Researcher: The target is a LytR/AlgR family response regulator transcription factor from an unclassified Flavihumibacter, perhaps only one domain of it. The binder is an antibody Fv, with each chain numbered sequentially from its first residue.
Target sequence: MQLHELYIRNNNRRYRVALEDILLVESSNNYCRIHTTAKKSHLVRRPLEDLADKLPAEAFIRIHKSYIIGRSHIQFFEGYNVQVNDKRLPIGRAYYNELMKSMVVF
Starting heavy and light chains: VH: EVQLLESGPELVRLGASVKVSCKASGYTFTEYLMYWVKQSHGKSLEWIGYILPENDDTSYNQKFKGKATLTVDKSSSTAFMHLNSLTSEDSAVYYCARRKISFNGPNYSDYWGQGTSVTVSS VL: DIVMTQAAPSVPVTPGESVSISCRSSKSLLNDQGNNNLYWFLQRPGQSPQLLIYRGSNRYSGVPDRFSGSGSGTAFTLRISKVEAEDVGVYYCMQDREDPWTFGGGTKLDVK

Structure prediction before any mutation:
């Protein structure tokens, strides 16, 4: 079954976030911030691993202890960095080899 | 300059409720979570919980669930802690403190309120 | 809950001497980003706590360099070199690695 959206609980509302709109997820301790294409972000009190378990691997990839990125928003890789929209993100050493192996390069 | 100004001392009766306020100034209220700490006379510090002003999300120490309720008023940059069903064990000094929520820098608690003394009498 | 232990409830010191205050946690405070979620606070008599050290070893802005933090994982130390009379108070370690956030029991620095 293909996941199409997440719902973020805030007060007595559940805000819909389409997976295709998610640029990246960044984490700090028990918090994640989900950045979207509309220049909006959502703060959730979850470790990054919880989101990693829910987000489909065909659409998202973990590049760092602190970052998951939306594959459809990757512009280019350069050295140990990846460009996602207007953001340059580091690729963690533990993630580099698997990331490189997953690319189809011509 | 950053300031967290708490409400004044409270003398309340057993079984009553109290609401402590913490007015923030000198910074963008929604960039920091606000948390509360209890200090009983001559004792260590106990974390009560925090509230995120951005979205009103809360986390409570299980010890204080049902006892404390945290809220904020973004228009006045004020955080509130409501304590219900007061007993003598609730007599303490209560501090508010801010903590930065940062993903590209350190997160720390750099400013505390002056403390609010709550005394529960029979 | 992560238990924070400061084994010494007080430490006597003479001004000009150096002192170390220990803090142990029941679980590693090292997070997924490689940072220790360990803080040191000083509470002077009659005052609210003030931040001295974050991430186990980083001095907060304006804190004198005679204060230093060290350690990692489960064992941390606050060192105060050349103790001054104004350093009197209770020193607390704190973790925010997991909820609930927890404090050590405090170590009173008894300056003569």
């Amino acid at each position: 079954m293909q996941l199409h959206e997440l719902y973020i609980r805030n007060n007595n509302r559940r805000y819909r976030v389409a997976l295709e709109d998610i640029l990246l997820v960044e984490s700090s301790n028990n918090y994640c911030r989900i950045h979207t294409t509309a220049k909006k972000s959502h703060l959730v009190r979850r470790p990054l691993e919880d989101l990693a378990d829910k987000l489909p691997a065909e659409a998202f990839i973990r590049i760092h202890k602190s970052y998951i990125i939306g594959r459809s928003h990757i512009q280019f890789f350069e050295g140990y960095n990846v460009q996602v929209n207007d953001k340059r993100l580091p690729i963690g050493r533990a993630y580099y080899n698997e990331l490189m192996k997953s690319m189809v390069v011509f | 300059e950053v300031q967290l100004l708490e409400s004044g001392p409270e003398l309340v009766r057993l079984g009553a409720s109290v609401k402590v306020s913490c007015k923030a100034s000198g910074y963008t209220f929604t960039e920091y979570l606000m948390y509360w700490v209890k200090q009983s006379h001559g004792k260590s510090l106990e974390w009560i919980g925090y509230i995120l002003p951005e979205n009103d999300d809360t986390s409570y120490n299980q010890k204080f669930k049902g006892k404390a309720t945290l809220t904020v008023d973004k228009s006045s940059s004020t955080a509130f802690m409501h304590l219900n069903s007061l007993t003598s064990e609730d007599s303490a000094v209560y501090y508010c403190a801010r903590r930065k929520i940062s993903f590209n820098g350190p997160n720390y608690s750099d400013y505390w309120g002056q403390g609010t003394s709550v005394t529960v009498s029979s | 809950d992560i238990v924070m232990t400061q084994a010494a409830p007080s430490v006597p010191v003479t001004p000009g001497e150096s002192v170390s205050i220990s803090c142990r946690s029941s679980k590693s405070l090292l997070n997924d980003q490689g940072n220790n979620n360990l803080y040191w606070f000083l509470q002077r008599p009659g005052q609210s706590p003030q931040l001295l050290i974050y991430r186990g070893s980083n001095r907060y802005s304006g804190v004198p360099d005679r204060f230093s933090g060290s350690g990692s994982g489960t064992a941390f130390t606050l060192r105060i070199s050349k103790v001054e009379a104004e350093d009197v108070g209770v020193y607390y370690c704190m973790q925010d690695r997991e909820d609930p956030w927890t404090f050590g029991g405090g170590t009173k620095l008894d300056v003569k």

Modeller: Every verdict on binding here comes from a computed score for the interface, and the structures are computed too; nothing is measured.

Researcher: The first trial changes CDR-H2, the second heavy-chain binding loop, with heavy p.Tyr50Leu. If it were adopted, would it be worth keeping for binding purposes?

Modeller: Yes, predicted binding improves by a large margin, and the change is carried forward. Heavy Leu50 packs against the target's Arg45. The starting design has no confidently modelled pose, so there are no old contacts to compare, and the contacts can't say why leucine does better.

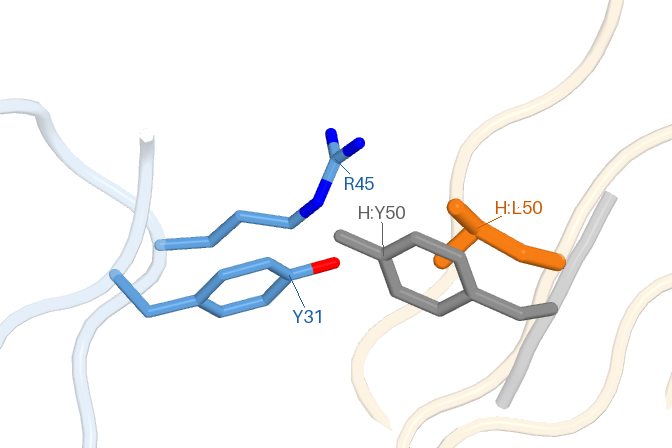
Heavy p.Tyr50Leu, with the old side chain in gray, the new one in orange, and the target's Tyr31 and Arg45 in blue. Each close-up shows one of several predicted models, with close polar atoms joined by dashes; the discussion ignores those that don't recur across predictions.

Researcher: The next trial pairs heavy p.Leu50Phe with heavy p.Asn55Ala, both in CDR-H2. Claim: this variant and the best design so far bind the target about equally. True or false?

Modeller: False; the variant is predicted to bind far worse, so neither change is kept. Heavy Phe50 still packs on the target's Arg45. Heavy Asn55 had packed on the target's Asn10 and hydrogen-bonded through its side chain to the backbone of Leu43; alanine keeps only a faint touch on Asn10 and Asn11. Heavy Ile101 also loses its packing on Leu43. Alanine can't replace that side-chain hydrogen bond, which may contribute, but the trial doesn't separate the two changes.

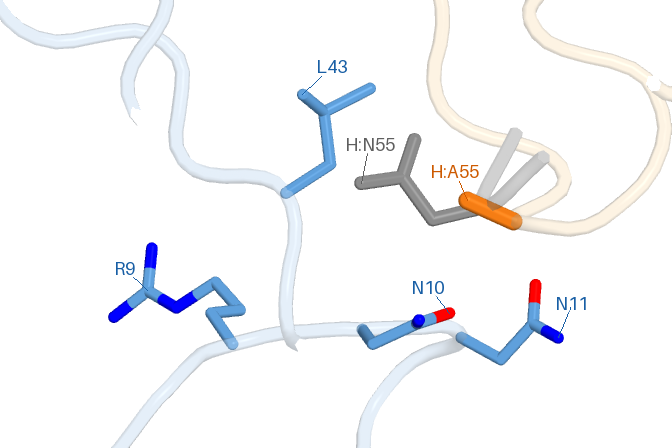
Heavy p.Asn55Ala beside the target's Arg9, Asn10, Asn11 and Leu43.

Researcher: Now heavy p.Asn55Arg alone. What would you expect it to do to the strength of binding, if anything?

Modeller: Weaken it greatly, by the prediction, so heavy Asn55 stays. The arginine variant has no confidently modelled pose, so its contacts can't be read. What is put at risk is asparagine's packing on the target's Asn10 and its hydrogen bond to the backbone of Leu43. Arginine is much larger and positively charged, and either property may be unwelcome there.

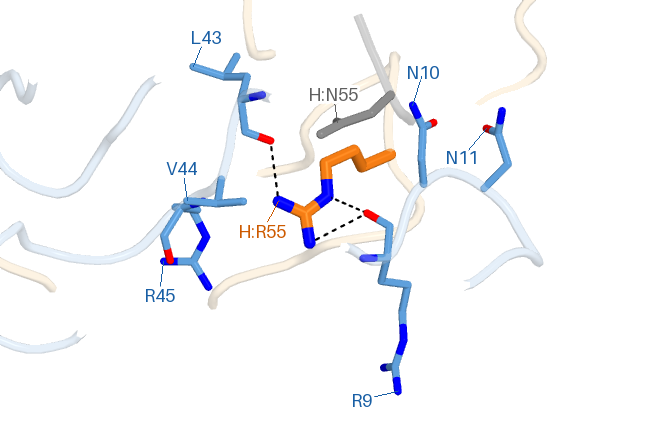
Heavy p.Asn55Arg with the target's Arg9, Asn10, Asn11, Leu43, Val44 and Arg45.

Researcher: The next trial moves to CDR-H3, the third heavy-chain loop: heavy p.Asn107Ser. If adopted, would it be worth keeping?

Modeller: Not especially; predicted binding barely changes, and the best design so far keeps asparagine. Heavy Asn107 hydrogen-bonds to the target's Ser28, while the shorter serine only grazes that residue. In this version of the design, the lost hydrogen bond seems to cost little.

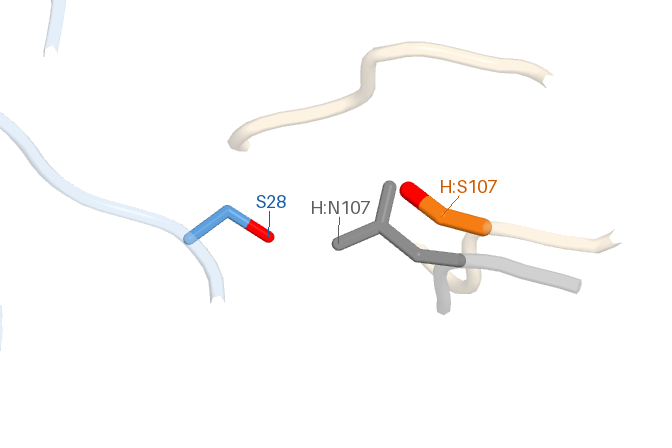
Heavy p.Asn107Ser beside the target's Ser28.

Researcher: Same position, but greasy: heavy p.Asn107Leu. Claim: it binds about as well as the best design so far. True or false?

Modeller: True, about equally, as far as the prediction goes, and asparagine again stays. Leucine can't make the hydrogen bond to the target's Ser28 and finds no steady contact of its own. CDR-H2 shifts its contacts: the backbones of heavy Asp56 and Thr58 now hydrogen-bond to the target's Asn11, and heavy Asp57 packs on Asn10, while heavy Asn55 gives up its packing there. Those gains may offset the loss.

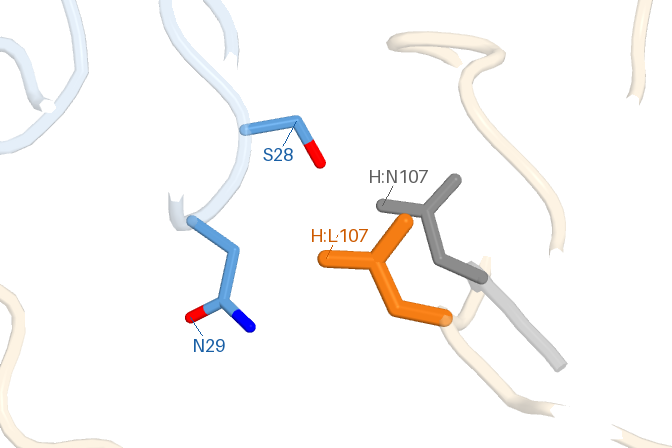
Heavy p.Asn107Leu beside the target's Ser28 and Asn29.

Researcher: Back in CDR-H2, this trial joins heavy p.Leu52Ile to heavy p.Asn55Phe. What should they do to binding?

Modeller: Probably weaken it, and by a lot; neither is kept. Heavy Leu52 packs on the target's Tyr31 and Leu43, whereas isoleucine packs on Leu43 and Arg45. Heavy Phe55 packs on Leu43 and makes a backbone hydrogen bond to Asn10, but lacks asparagine's side-chain hydrogen bond to the backbone of Leu43. Heavy Glu54 also stops packing on Leu43. Losing the polar group at 55 may hurt, though the fault could lie with either change.

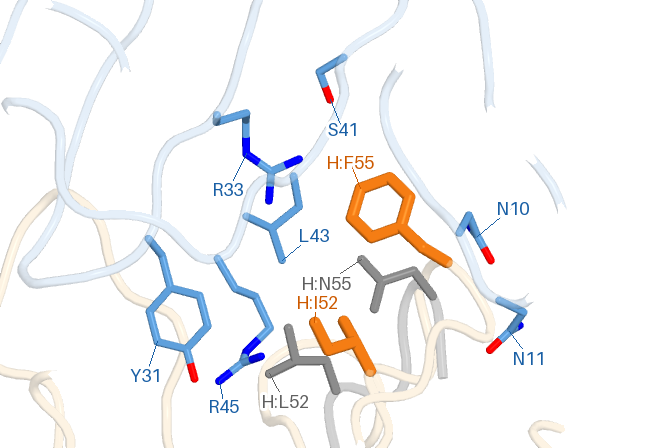
Heavy p.Asn55Phe and heavy p.Leu52Ile with the target's Asn10, Asn11, Tyr31, Arg33, Ser41, Leu43 and Arg45.

Researcher: Next comes a single added hydroxyl in CDR-H3, heavy p.Phe103Tyr. Worth keeping?

Modeller: No, predicted binding declines, and phenylalanine stays. Heavy Phe103 packs against a broad patch of the target: Glu26, Ser27, Ser28, Tyr31, Cys32, Arg33 and Leu43. Tyrosine packs only on Glu26 and Arg33, adding a hydrogen bond to Arg33. The polar hydroxyl probably fits poorly where the phenylalanine ring was buried in contacts, and one hydrogen bond doesn't appear to make up for them.

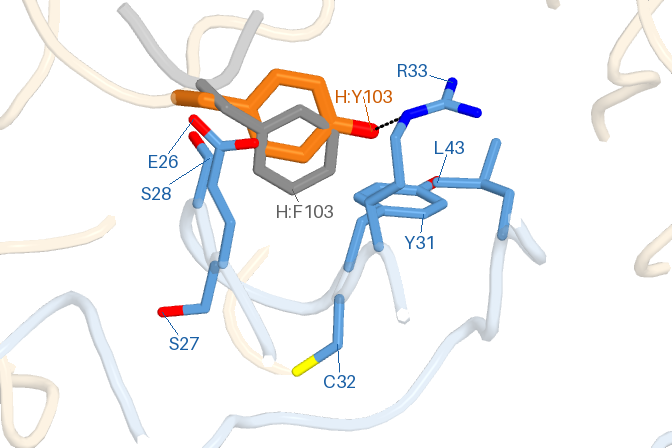
Heavy p.Phe103Tyr among the target's Glu26, Ser27, Ser28, Tyr31, Cys32, Arg33 and Leu43.

Researcher: This trial reverses a charge in CDR-H3 with heavy p.Arg99Glu. Claim: the variant and the best design so far bind about equally. True or false?

Modeller: False; the variant is predicted to bind far better, and it becomes the best design so far, now with heavy Leu50 and Glu99. Heavy Arg99 merely brushes the target's Asn29 and Tyr31, while glutamate hydrogen-bonds to Tyr31. A negative charge probably also suits this arginine-bearing face of the target better than a positive one.

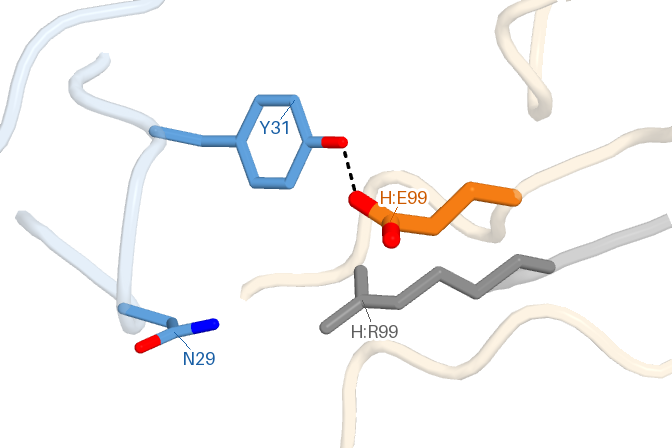
Heavy p.Arg99Glu beside the target's Asn29 and Tyr31.

Researcher: With Glu99 in place, heavy p.Asn107Ser is tried again. What would you expect this time?

Modeller: Probably weaker binding, so asparagine stays. Heavy Asn107 now packs on the target's Tyr31 as well as hydrogen-bonding to Ser28, and serine keeps only a light touch on Ser28. The same change looked neutral before; asparagine has more to lose here, which may explain the difference. Light Asp32 also loses its salt bridge with the target's Arg62.

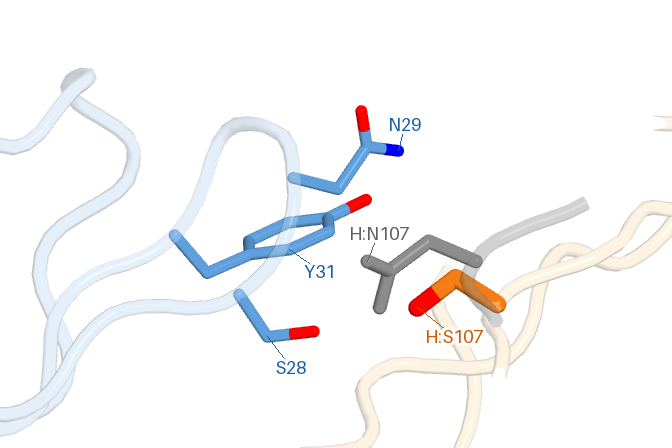
Heavy p.Asn107Ser, now beside the target's Ser28, Asn29 and Tyr31.

Researcher: Over to CDR-L1, the first light-chain loop, for light p.Asn35Thr. Would it be worth keeping?

Modeller: No, binding is predicted to decline, and light Asn35 stays. Asparagine makes only slight contact with the target's Asn29, and threonine makes no steady contact at all. So small a loss doesn't really explain the result.

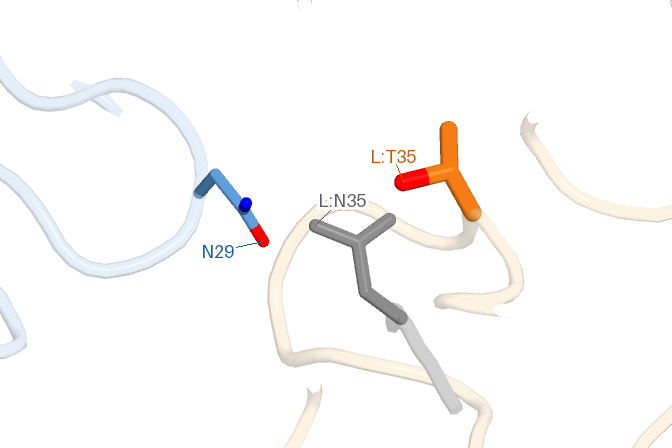
Light p.Asn35Thr beside the target's Asn29.

Researcher: Return to the aromatic residue in CDR-H3, this time with heavy p.Phe103Asn. Claim: binding stays about equal. True or false?

Modeller: False; the variant is predicted to bind far worse, and phenylalanine stays again. Of its packing on the target's Glu26, Ser27, Tyr31, Cys32, Arg33 and Leu43, asparagine retains only the part on Glu26. A small polar side chain can't fill the space of an aromatic ring, which fits the earlier, milder loss with tyrosine.

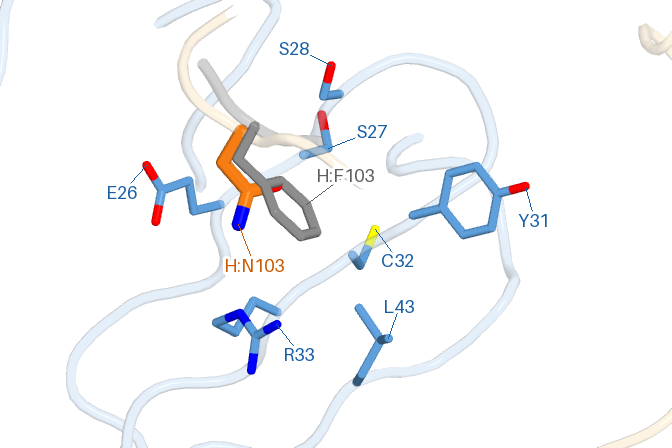
Heavy p.Phe103Asn among the target's Glu26, Ser27, Ser28, Tyr31, Cys32, Arg33 and Leu43.

Researcher: Now light p.Gln33Tyr, in CDR-L1. What should it do to the strength of binding?

Modeller: Probably nothing much, so glutamine remains. Its side chain hydrogen-bonds to the target's Ser27 and to the backbones of Asn29 and Lys65. Tyrosine keeps the bond to Ser27 and packs more widely, over Ser27, Ser28, Asn29, Lys65 and Ser66. Elsewhere, heavy Glu99 loses its hydrogen bond to Tyr31 and light Asn31 loses its own to Asn29. Wider packing and lost polar contacts may roughly cancel.

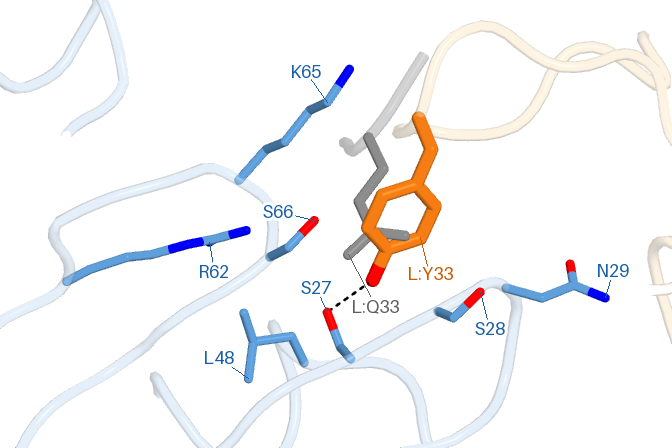
Light p.Gln33Tyr with the target's Ser27, Ser28, Asn29, Leu48, Arg62, Lys65 and Ser66.

Researcher: This trial combines heavy p.Leu50Tyr, which restores the starting residue, with heavy p.Gly105Ser in CDR-H3. Worth keeping?

Modeller: Yes, predicted binding improves, and both changes are carried forward. Their own contacts hardly explain it: tyrosine packs on the target's Arg45 as leucine did, and residue 105 barely meets Ser28 either way. Around them, the backbones of heavy Asn55 and Asp56 gain hydrogen bonds to Asn10 and Asn11, though other contacts in the loop are lost. The credit can't be divided between the two.

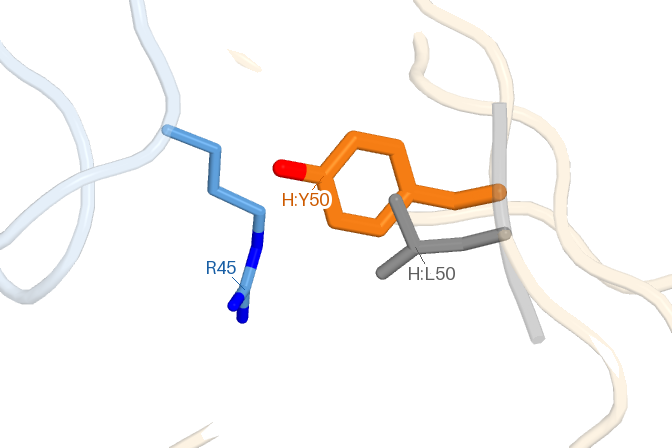
Heavy p.Leu50Tyr beside the target's Arg45.

Researcher: Position 50 again, with a negative charge: heavy p.Tyr50Asp. Claim: it binds about as well as the best design so far. True or false?

Modeller: True, about equally, by the prediction, and tyrosine stays. Aspartate still packs on the target's Arg45 and adds a salt bridge to it, as opposite charges would allow. Meanwhile, the backbones of heavy Asn55 and Asp56 lose their hydrogen bonds to Asn10 and Asn11, which may offset the gain.

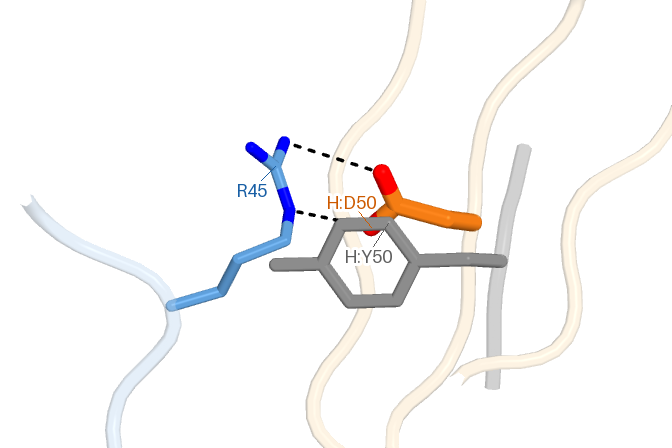
Heavy p.Tyr50Asp beside the target's Arg45.

Researcher: Next, heavy p.Ser105Gly is undone back to glycine together with light p.Trp101Phe in CDR-L3, the third light-chain loop. What would you expect?

Modeller: Probably weaker binding, so serine and tryptophan both stay. Light Phe101 still packs on the target's Arg45, and light Asp99 even gains a salt bridge there. Yet CDR-H2 loses the backbone hydrogen bonds from heavy Asn55 and Asp56, plus the packing of heavy Asp57 on Asn10. Phenylalanine's smaller aromatic surface may matter, but so may glycine, and the trial can't tell them apart.

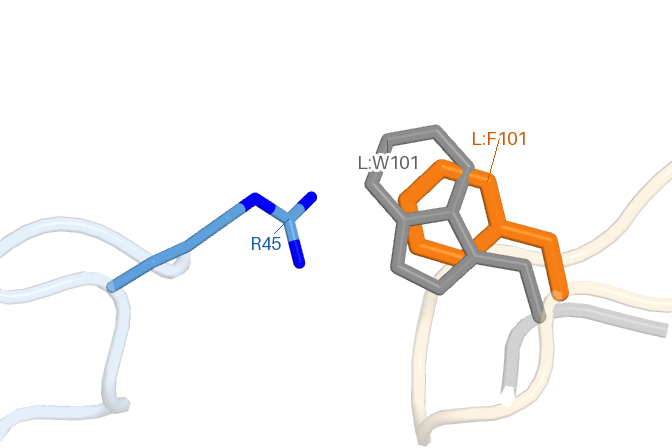
Light p.Trp101Phe beside the target's Arg45.

Researcher: This trial alters two neighbouring acids in CDR-H2, with heavy p.Asp56Leu and heavy p.Asp57Lys. If adopted, would they be worth keeping?

Modeller: No, predicted binding declines, and both aspartates stay. Heavy Leu56 keeps the backbone hydrogen bond to the target's Asn11. Heavy Asp57 has more at stake: a salt bridge with Arg9, packing on Asn10 and a side-chain hydrogen bond to the backbone of Asn11. Lysine offers only a hydrogen bond to the backbone of Arg9. Placing a positive charge near Arg9 is a likely problem, though the changes were made together.

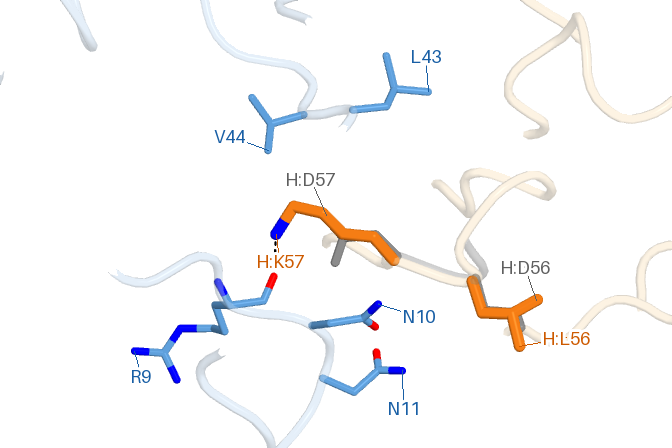
Heavy p.Asp57Lys and heavy p.Asp56Leu with the target's Arg9, Asn10, Asn11, Leu43 and Val44.

Researcher: Which design stands as the overall best, and how does it differ from the start?

Modeller: It is the one from the trial that brought in heavy Tyr50 and Ser105. Since Tyr50 is the starting residue, only heavy p.Arg99Glu and heavy p.Gly105Ser separate it from the start, yet it is predicted to bind far better.
Final heavy and light chains: VH: EVQLLESGPELVRLGASVKVSCKASGYTFTEYLMYWVKQSHGKSLEWIGYILPENDDTSYNQKFKGKATLTVDKSSSTAFMHLNSLTSEDSAVYYCAREKISFNSPNYSDYWGQGTSVTVSS VL: DIVMTQAAPSVPVTPGESVSISCRSSKSLLNDQGNNNLYWFLQRPGQSPQLLIYRGSNRYSGVPDRFSGSGSGTAFTLRISKVEAEDVGVYYCMQDREDPWTFGGGTKLDVK

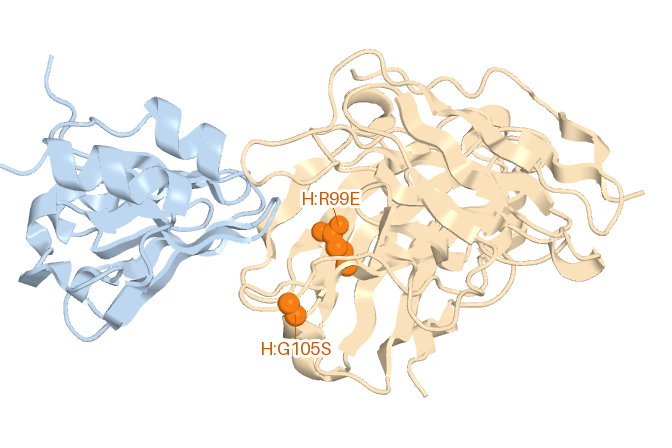
The whole final complex, with the target in pale blue, the binder in pale orange, and the side chains that differ from the start as orange spheres.

Researcher: What, then, does this target want from a binder?

Modeller: The predictions favor a large, purely hydrophobic aromatic at heavy 103, where phenylalanine covers the target's Tyr31, Cys32, Arg33 and Leu43; both tyrosine and asparagine do worse. They favor negative charge facing the target's arginines. Heavy Glu99 pairs with Arg45 and hydrogen-bonds to Tyr31 in the final model, and heavy Asp57 pairs with Arg9. Positive charge looks best avoided at 99, and probably at 57.

Heavy 55 appears to want a compact polar side chain that can hydrogen-bond to the backbone of Leu43. Arginine fails there alone; alanine and phenylalanine fail only in company with other changes. Heavy 107 favors asparagine once Glu99 is present, though it seemed tolerant earlier.

Heavy 50 is less clear, since leucine, tyrosine and aspartate all reach Arg45 and their ranking shifts with the surrounding design. On the light chain, Asn35 is favored over threonine, position 33 accepts glutamine or tyrosine, and Trp101 is safest kept, though its own effect is unproven. The same caution applies to heavy Ser105, whose benefit is never isolated.